Fitting a Nanobody to an HxlR-Type Helix-Turn-Helix Protein

A surface that mixes charged and nonpolar groups poses a chemical problem: a binder must cover the greasy parts without leaving nearby charges deprived of both water and a partner. The target here, an HTH hxlR-type domain-containing protein, presented such a surface across its helices, strands and loops. All structures and binding outcomes below were computed, and none was measured.

Target sequence: MTIYEKGPVCPVATTVNLIGSKWKLLILRELLTKTMRFKELERNIEGISQKMLTQDLRKLEQDGIVIRTVYAEVPPRVEYSLSELGETLRPIIHELRSWGLDYLELEKTQNVPNSK

Starting nanobody: QVQLVESGGGSVQAGGSLRLSCAASGRTISTHLVAWFRQAPGKERENVAVIDGGTGGTYYAESVKGRFTISRDNAKNTVYLQMNSLKPEDTAVYYCAAAKRLEDLEDEDDDNFYWGQGTQVTVSS

Computed backbone of the complex, before any changes:
């Protein structure tokens, strides 16, 4: 017997499904500063593999958050930027950064050694 | 995993034509980008044309636009470079190369980048 079933879309879960990975959030952080090429993103995001960067850029593009633009020169130049939707994530990324900074400061004061 | 063999090079007079072939084995070109590069003596290697094996989209360097045509035959797993109106400055060793993504063309020493051995093209005045 089924007492109760919940299946509604949770807005927080929707957001997590779209951007809720370490690498996606860091990609968004970088693209909020400027339009970038793949190698710039790879260089600026410490520890990301080429495979992971490729997969997450593809997903962000499929979800309409990132725009992949190919310029017809030779060799072709490929750039990644935020869509209009992607730009709306700016306040969210800024709040994540603010919370992280506050947490790091809390951790630092908790770990300050005393002379006793 | 992808093996590329160029052919069709040779000597021709200025104004002449040559058709280069790049036969691929090991993997199908329909999932790859195939590029032609050239390197003249004492110069850096330069990309002259790219074709997307899947979509058929093409890209050309300004120095060869209107004279060179890159094409593919997926059934033969082969890419061609038709070179018309050849000039002495087109003299070079021509290499075909394959990569999975356009972004991979930026890094020639990447594990995702496969080179042929090259074929000489000589254009005499």
């Amino acid at each position: 017997m089924t007492i109760y079933e919940k299946g509604p879309v949770c807005p927080v879960a929707t957001t997590v499904n779209l951007i809720g990975s370490k690498w996606k959030l860091l990609i968004l952080r970088e693209l909020l500063t400027k339009t970038m090429r793949f190698k710039e993103l790879e260089r600026n995001i410490e520890g990301i593999s080429q495979k992971m960067l490729t997969q997450d850029l593809r997903k962000l593009e499929q979800d309409g958050i990132v725009i992949r633009t190919v310029y017809a020169e030779v060799p072709p130049r490929v750039e990644y930027s935020l869509s209009e939707l992607g730009e709306t994530l700016r306040p969210i990324i800024h709040e994540l950064r603010s919370w992280g900074l506050d947490y790091l400061e809390l951790e630092k004061t908790q770990n300050v050694p005393n002379s006793k | 995993q992808v093996q590329l063999v160029e052919s069709g090079g040779g000597s021709v007079q200025a104004g002449g034509s040559l058709r280069l072939s790049c036969a691929a084995s090991g993997r199908t070109i329909s999932t790859h980008l195939v590029a032609w590069f050239r390197q003249a003596p004492g110069k850096e290697r330069e990309n002259v044309a790219v074709i997307d094996g899947g979509t058929g989209g093409t890209y050309y360097a300004e120095s060869v636009k209107g004279r060179f045509t890159i094409s593919r035959d997926n059934a033969k797993n082969t890419v061609y470079l038709q070179m018309n109106s050849l000039k002495p400055e087109d003299t070079a060793v021509y290499y075909c190369a394959a990569a999975k993504r356009l972004e991979d063309l930026e890094d020639e020493d990447d594990d995702n980048f496969y080179w042929g051995q090259g074929t000489q093209v000589t254009v005499s005045s």

Residues were numbered sequentially along each chain, without an antibody scheme. The nanobody's framework and second binding loop, CDR2, lay against the target's V70 to P76 stretch, while CDR3 met both nonpolar residues and the basic R37, K39 and R68. Each candidate was made from, and compared with, the working design, meaning the best so far.

The first candidate carried R101G in CDR3, where arginine had rested against target F38 and T54 and hydrogen-bonded to T54. For binding to the target, the substitution was predicted to be harmful. No reliable pose emerged, but glycine presumably gave up those contacts and loosened the loop.

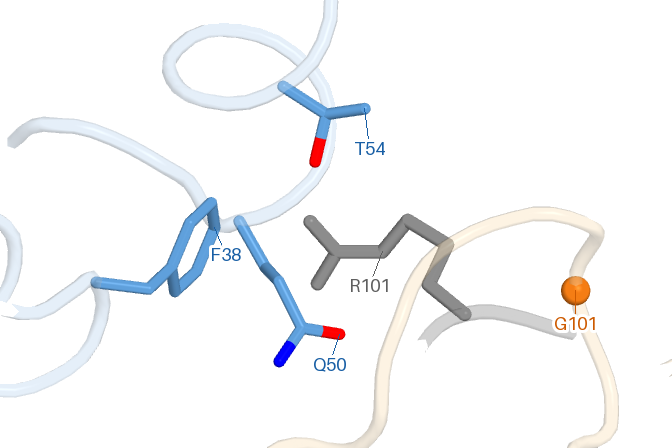
R101G overlaid on the earlier pose, with the old side chain gray, the new residue orange and target F38, Q50 and T54 blue. Here and below, any dashes link polar atoms that lie close in one sampled model; the text goes by what most predictions agree on, which may be fewer bonds.

L33P replaced a CDR1 leucine that had no steady contact with the target. With L33P, the modelled complex seemed far more tightly bound, and this became the working design. Proline made no steady contact either. Elsewhere, binder R101 gained a hydrogen bond to target Q50, while binder A61, R101 and D107 lost some packing. These changes hardly explained the gain; proline may have favored a useful backbone shape.

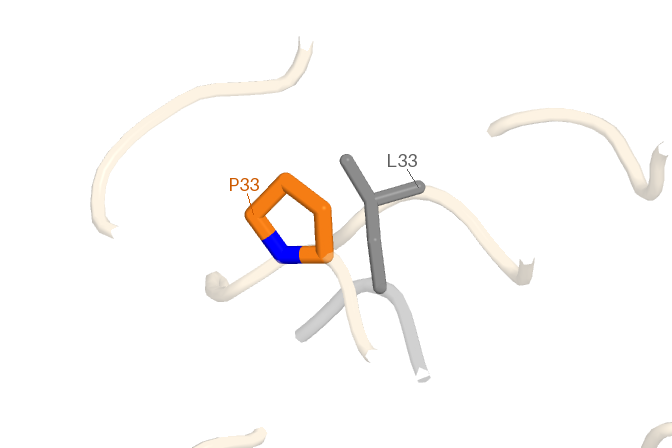
L33P, with no target residue near enough to draw.

G54R in CDR2 was paired with D110G in CDR3. The glycine had lacked a steady partner, and the aspartate had formed a salt bridge with target K39. This variant was expected to bind more tightly than the working design, and both substitutions were kept. R54 bridged to target E61 and lay along R68, despite the nearby positive charges of R58 and R68. G110 made no steady contact, and binder N112 lost its hydrogen bond to target Q50. The arginine's contacts offered a plausible explanation, but neither substitution was tested alone.

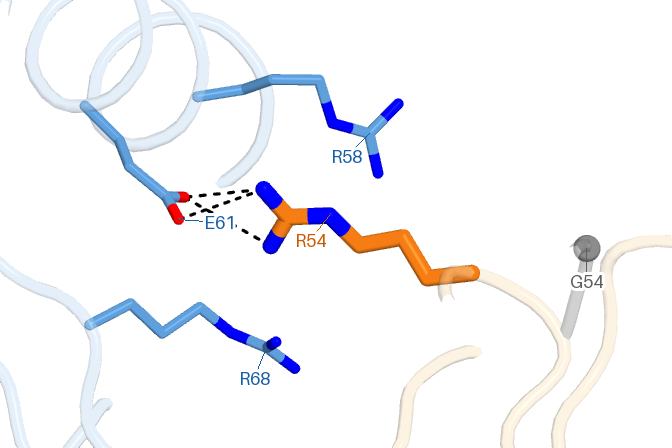
G54R near target R58, E61 and R68, with the old binder overlaid on the new pose.

R101G was next combined with L102A. R101 had touched target F38 and hydrogen-bonded to Q50 and T54, while L102 had covered target V70, P76 and V78. Trimming both side chains greatly weakened predicted binding. The complex could not be placed with confidence, perhaps because adjacent polar and hydrophobic anchors had gone together.

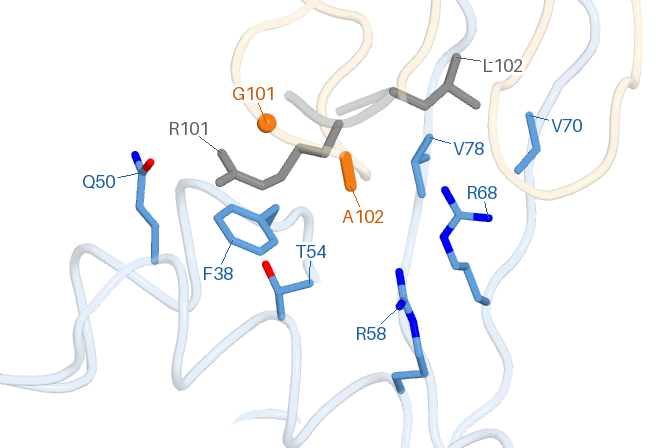
R101G and L102A overlaid on the earlier pose, near target F38, Q50, T54, V70 and V78.

D52N and R54K altered CDR2, where D52 had only grazed target R68 and R54 had engaged E61 and R68. For predicted binding, the pair was very harmful. N52 had no steady partner, and K54 sat near the like charge of target R58 without bridging to E61, although binder D107 regained packing against target K39. Positive charge alone apparently could not replace arginine, but D52N may have shared the blame.

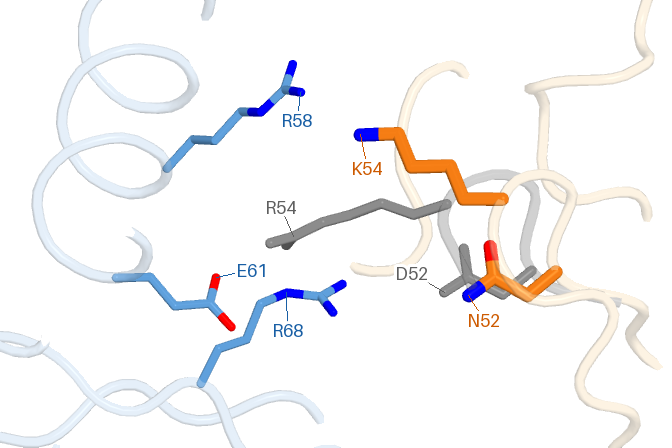
D52N and R54K beside target R58, E61 and R68.

L102D put aspartate in place of the leucine that covered target V70, P76 and V78. With it, the computed complex seemed far more loosely bound. No dependable pose was found. A carboxylate would probably pay heavily to shed its water against this nonpolar patch.

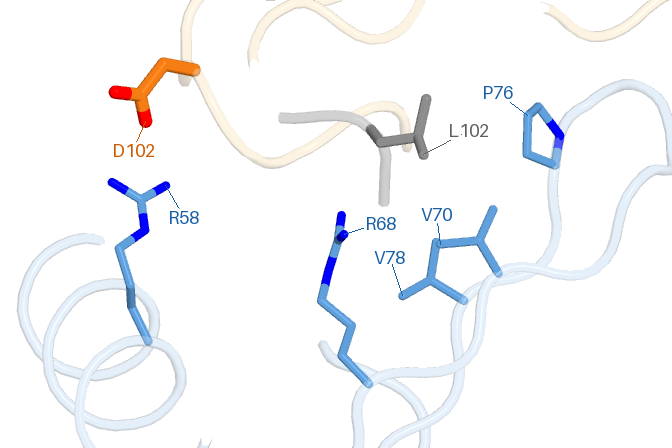
L102D overlaid on the earlier pose, near target V70, P76 and V78.

L102F and E106D changed that same leucine and a CDR3 glutamate that had packed and paired with target R37. The variant was expected to bind much less tightly than the working design. The pose shifted: F102 moved to target T54, R58 and R68, while D106 kept the R37 bridge and added contacts with target P76 and R77. Binder D52 gained a bridge to target R68, but binder R54, R101 and E103 each lost an interaction, and R101 approached positively charged target K39. The new contacts apparently did not repay the disturbed fit, whichever substitution caused it.

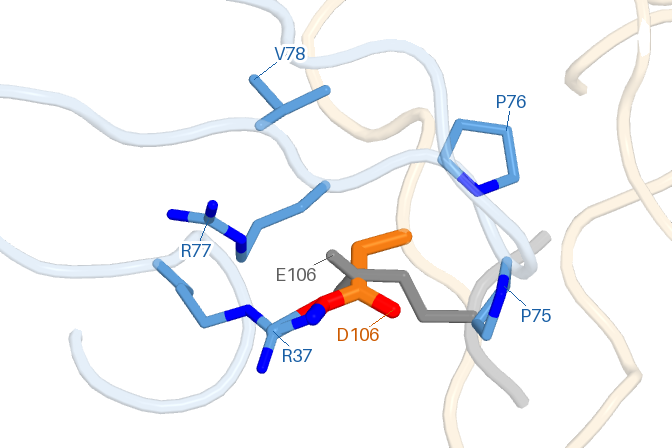
E106D beside target R37, P76 and R77.

E103T replaced a CDR3 glutamate that lay against target F38, V78 and Y80, bridged to R68 and hydrogen-bonded to Y80. This shorter, neutral side chain sharply weakened modelled binding. The pose was uncertain, but threonine probably lacked both the reach and the charge to serve those partners.

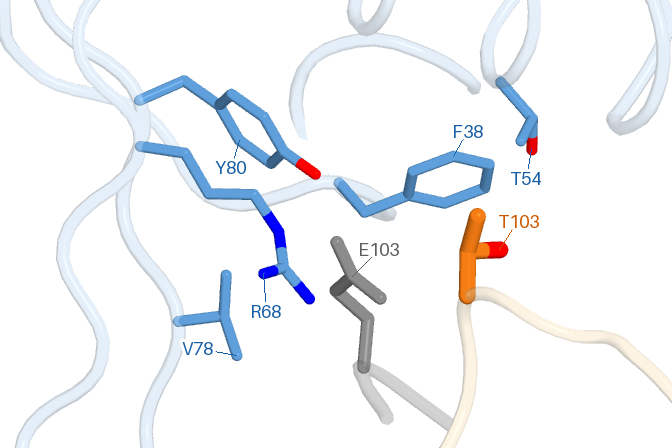
E103T overlaid on the earlier pose, near target F38, R68, V78 and Y80.

E106F exchanged the glutamate paired with target R37 for an aromatic ring. For binding, the change was predicted to be very harmful. No trustworthy arrangement resulted, and loss of the charge complementing R37 was a likely cause.

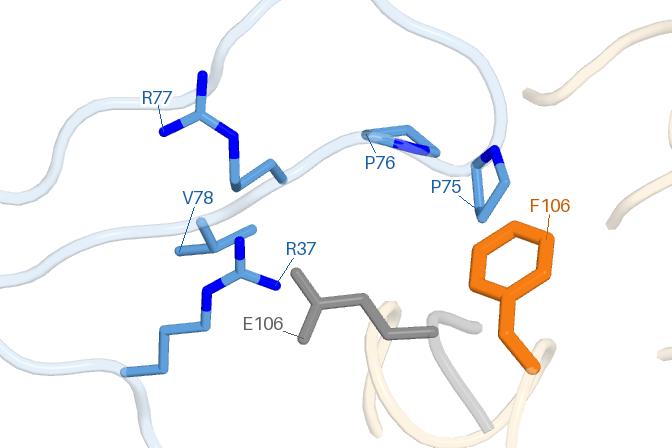
E106F overlaid on the earlier pose, near target R37, P76 and R77.

R54E reversed the charge of the residue that bridged to target E61 and lay along R68. With R54E, the modelled complex seemed more loosely bound. E54 formed a bridge with target R58, binder R101 traded its hydrogen bond to target T54 for packing, and binder D107 packed against target K39. Matching a neighboring positive charge was apparently worth less than arginine's particular fit.

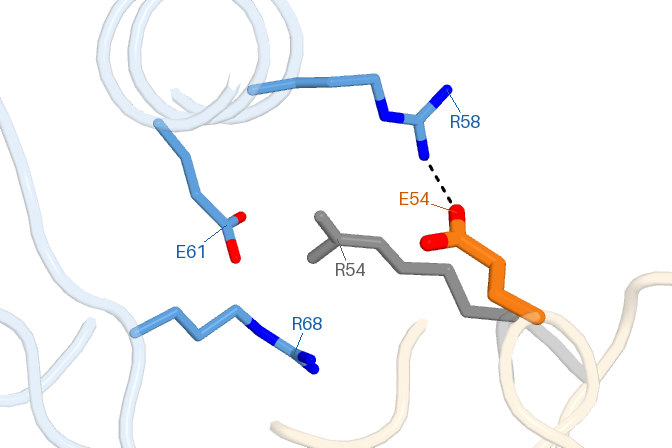
R54E beside target R58, E61 and R68.

E103V and E106H replaced the glutamates that paired with target R68 and R37, respectively. This variant was expected to bind far less tightly than the working design. It had no well-defined pose, consistent with CDR3 needing acidic partners for those arginines, though the two effects could not be separated.

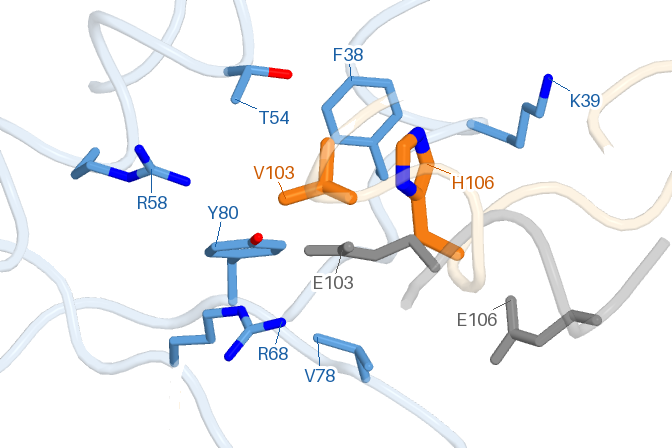
E103V and E106H overlaid on the earlier pose, near target F38, K39, R68 and Y80.

Y59P replaced a CDR2 tyrosine resting on target V70, A72 and P76. This smaller, rigid residue strengthened predicted binding and entered the working design. P59 lay against target A72, E73 and V74, and binder L105 now reached target P76. Removing the bulky ring may have let the target's loop settle more closely against the nanobody.

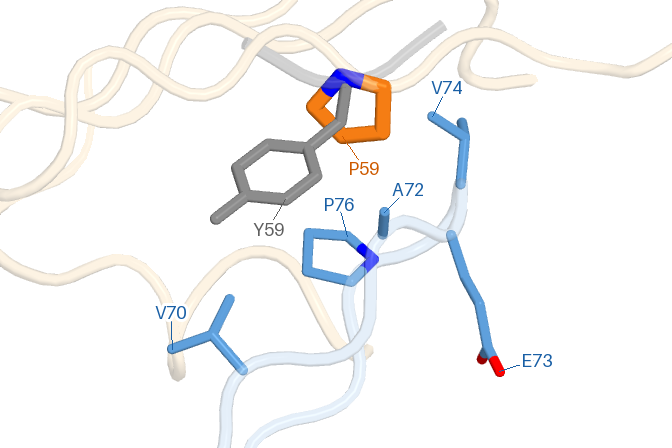
Y59P beside target V70, A72, E73, V74 and P76.

L102D was then tried in this new background, where leucine still covered target V70, P76 and V78. For predicted binding, it was again very harmful. The pose remained unresolved, suggesting the same mismatch between a charge and a hydrophobic surface.

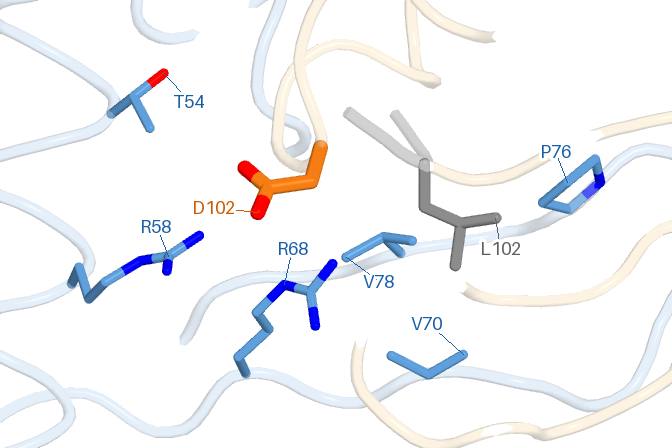
L102D overlaid on the earlier pose, near target R68, V70, P76 and V78.

R54D and P59T changed the arginine engaging target E61 and R68 and the proline against target A72, E73 and V74. With both, the computed complex seemed far more loosely bound. D54 found no steady partner, whereas T59 touched the same residues as proline. The lost arginine contacts probably mattered, and lost backbone rigidity may have too.

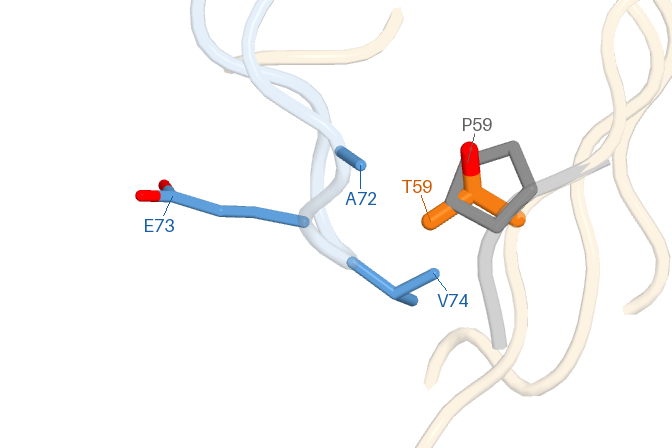
P59T beside target A72, E73 and V74.

L102P and E103W replaced the leucine on the target's nonpolar patch and the glutamate bonded to target R68 and Y80. The variant was expected to bind much less tightly than the working design. No convincing pose appeared. Proline may have distorted CDR3, and tryptophan offered bulk where a carboxylate had fitted.

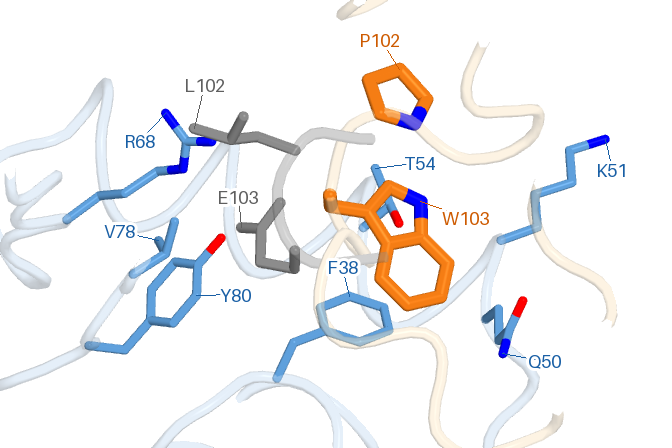
L102P and E103W overlaid on the earlier pose, near target F38, R68, V78 and Y80.

L102V shortened the side chain spanning target V70, P76 and V78. This one-carbon reduction greatly weakened predicted binding. Valine still touched P76 and V78 but no longer reached V70, suggesting that length and shape mattered as well as hydrophobicity.

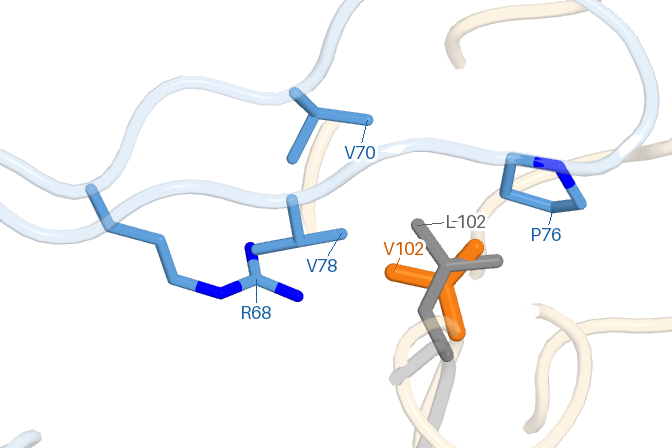
L102V beside target R68, V70, P76 and V78.

R54D alone replaced the arginine that engaged target E61 and R68. For binding, it was predicted to be harmful. D54 merely brushed R68, so the loss of arginine's bridge and packing was again the likely cause. The setback was smaller than when P59T accompanied it, implying that threonine had added a cost that its contacts did not explain.

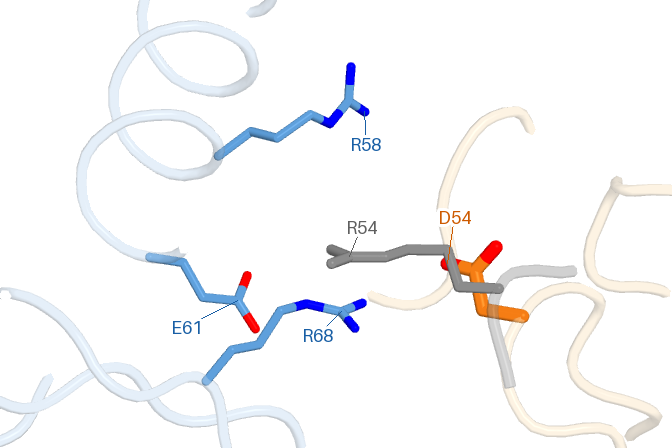
R54D beside target R58, E61 and R68.

The best design overall carried L33P, G54R, Y59P and D110G. Its interface was modelled with confidence, and it was predicted to bind far better than the starting nanobody.

Final nanobody: QVQLVESGGGSVQAGGSLRLSCAASGRTISTHPVAWFRQAPGKERENVAVIDGRTGGTPYAESVKGRFTISRDNAKNTVYLQMNSLKPEDTAVYYCAAAKRLEDLEDEDGDNFYWGQGTQVTVSS

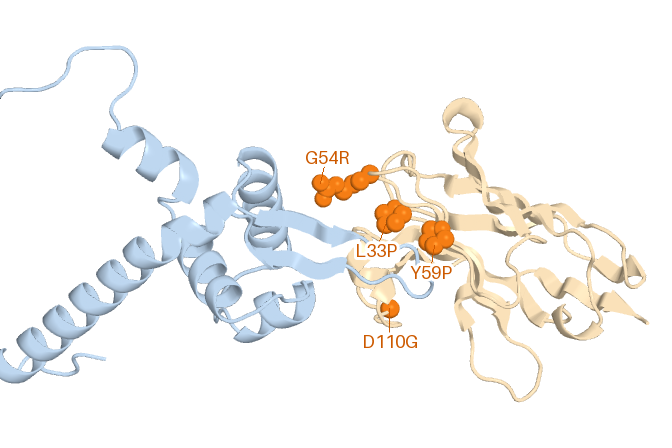
The final complex, with the target pale blue, the binder pale orange and side chains differing from the start as orange spheres.

For this target, the predictions favored an interface carried by CDR3. That meant arginine at binder position 101 for target F38, Q50 and T54; leucine at 102 to span target V70, P76 and V78; glutamate at 103 for target R68 and Y80; and glutamate at 106 for target R37. In CDR2, they favored arginine at 54 to reach target E61 while lying along R68, and proline at 59 against the target's A72 to V74 loop. Proline at binder position 33 helped without steady contact.

The predictions disfavored stripping the side chain from binder position 101, shortening or charging 102, removing the acids at 103 and 106, and making 54 acidic merely because target arginines lay nearby. They favored side chains whose reach and shape suited the site as closely as their charge did.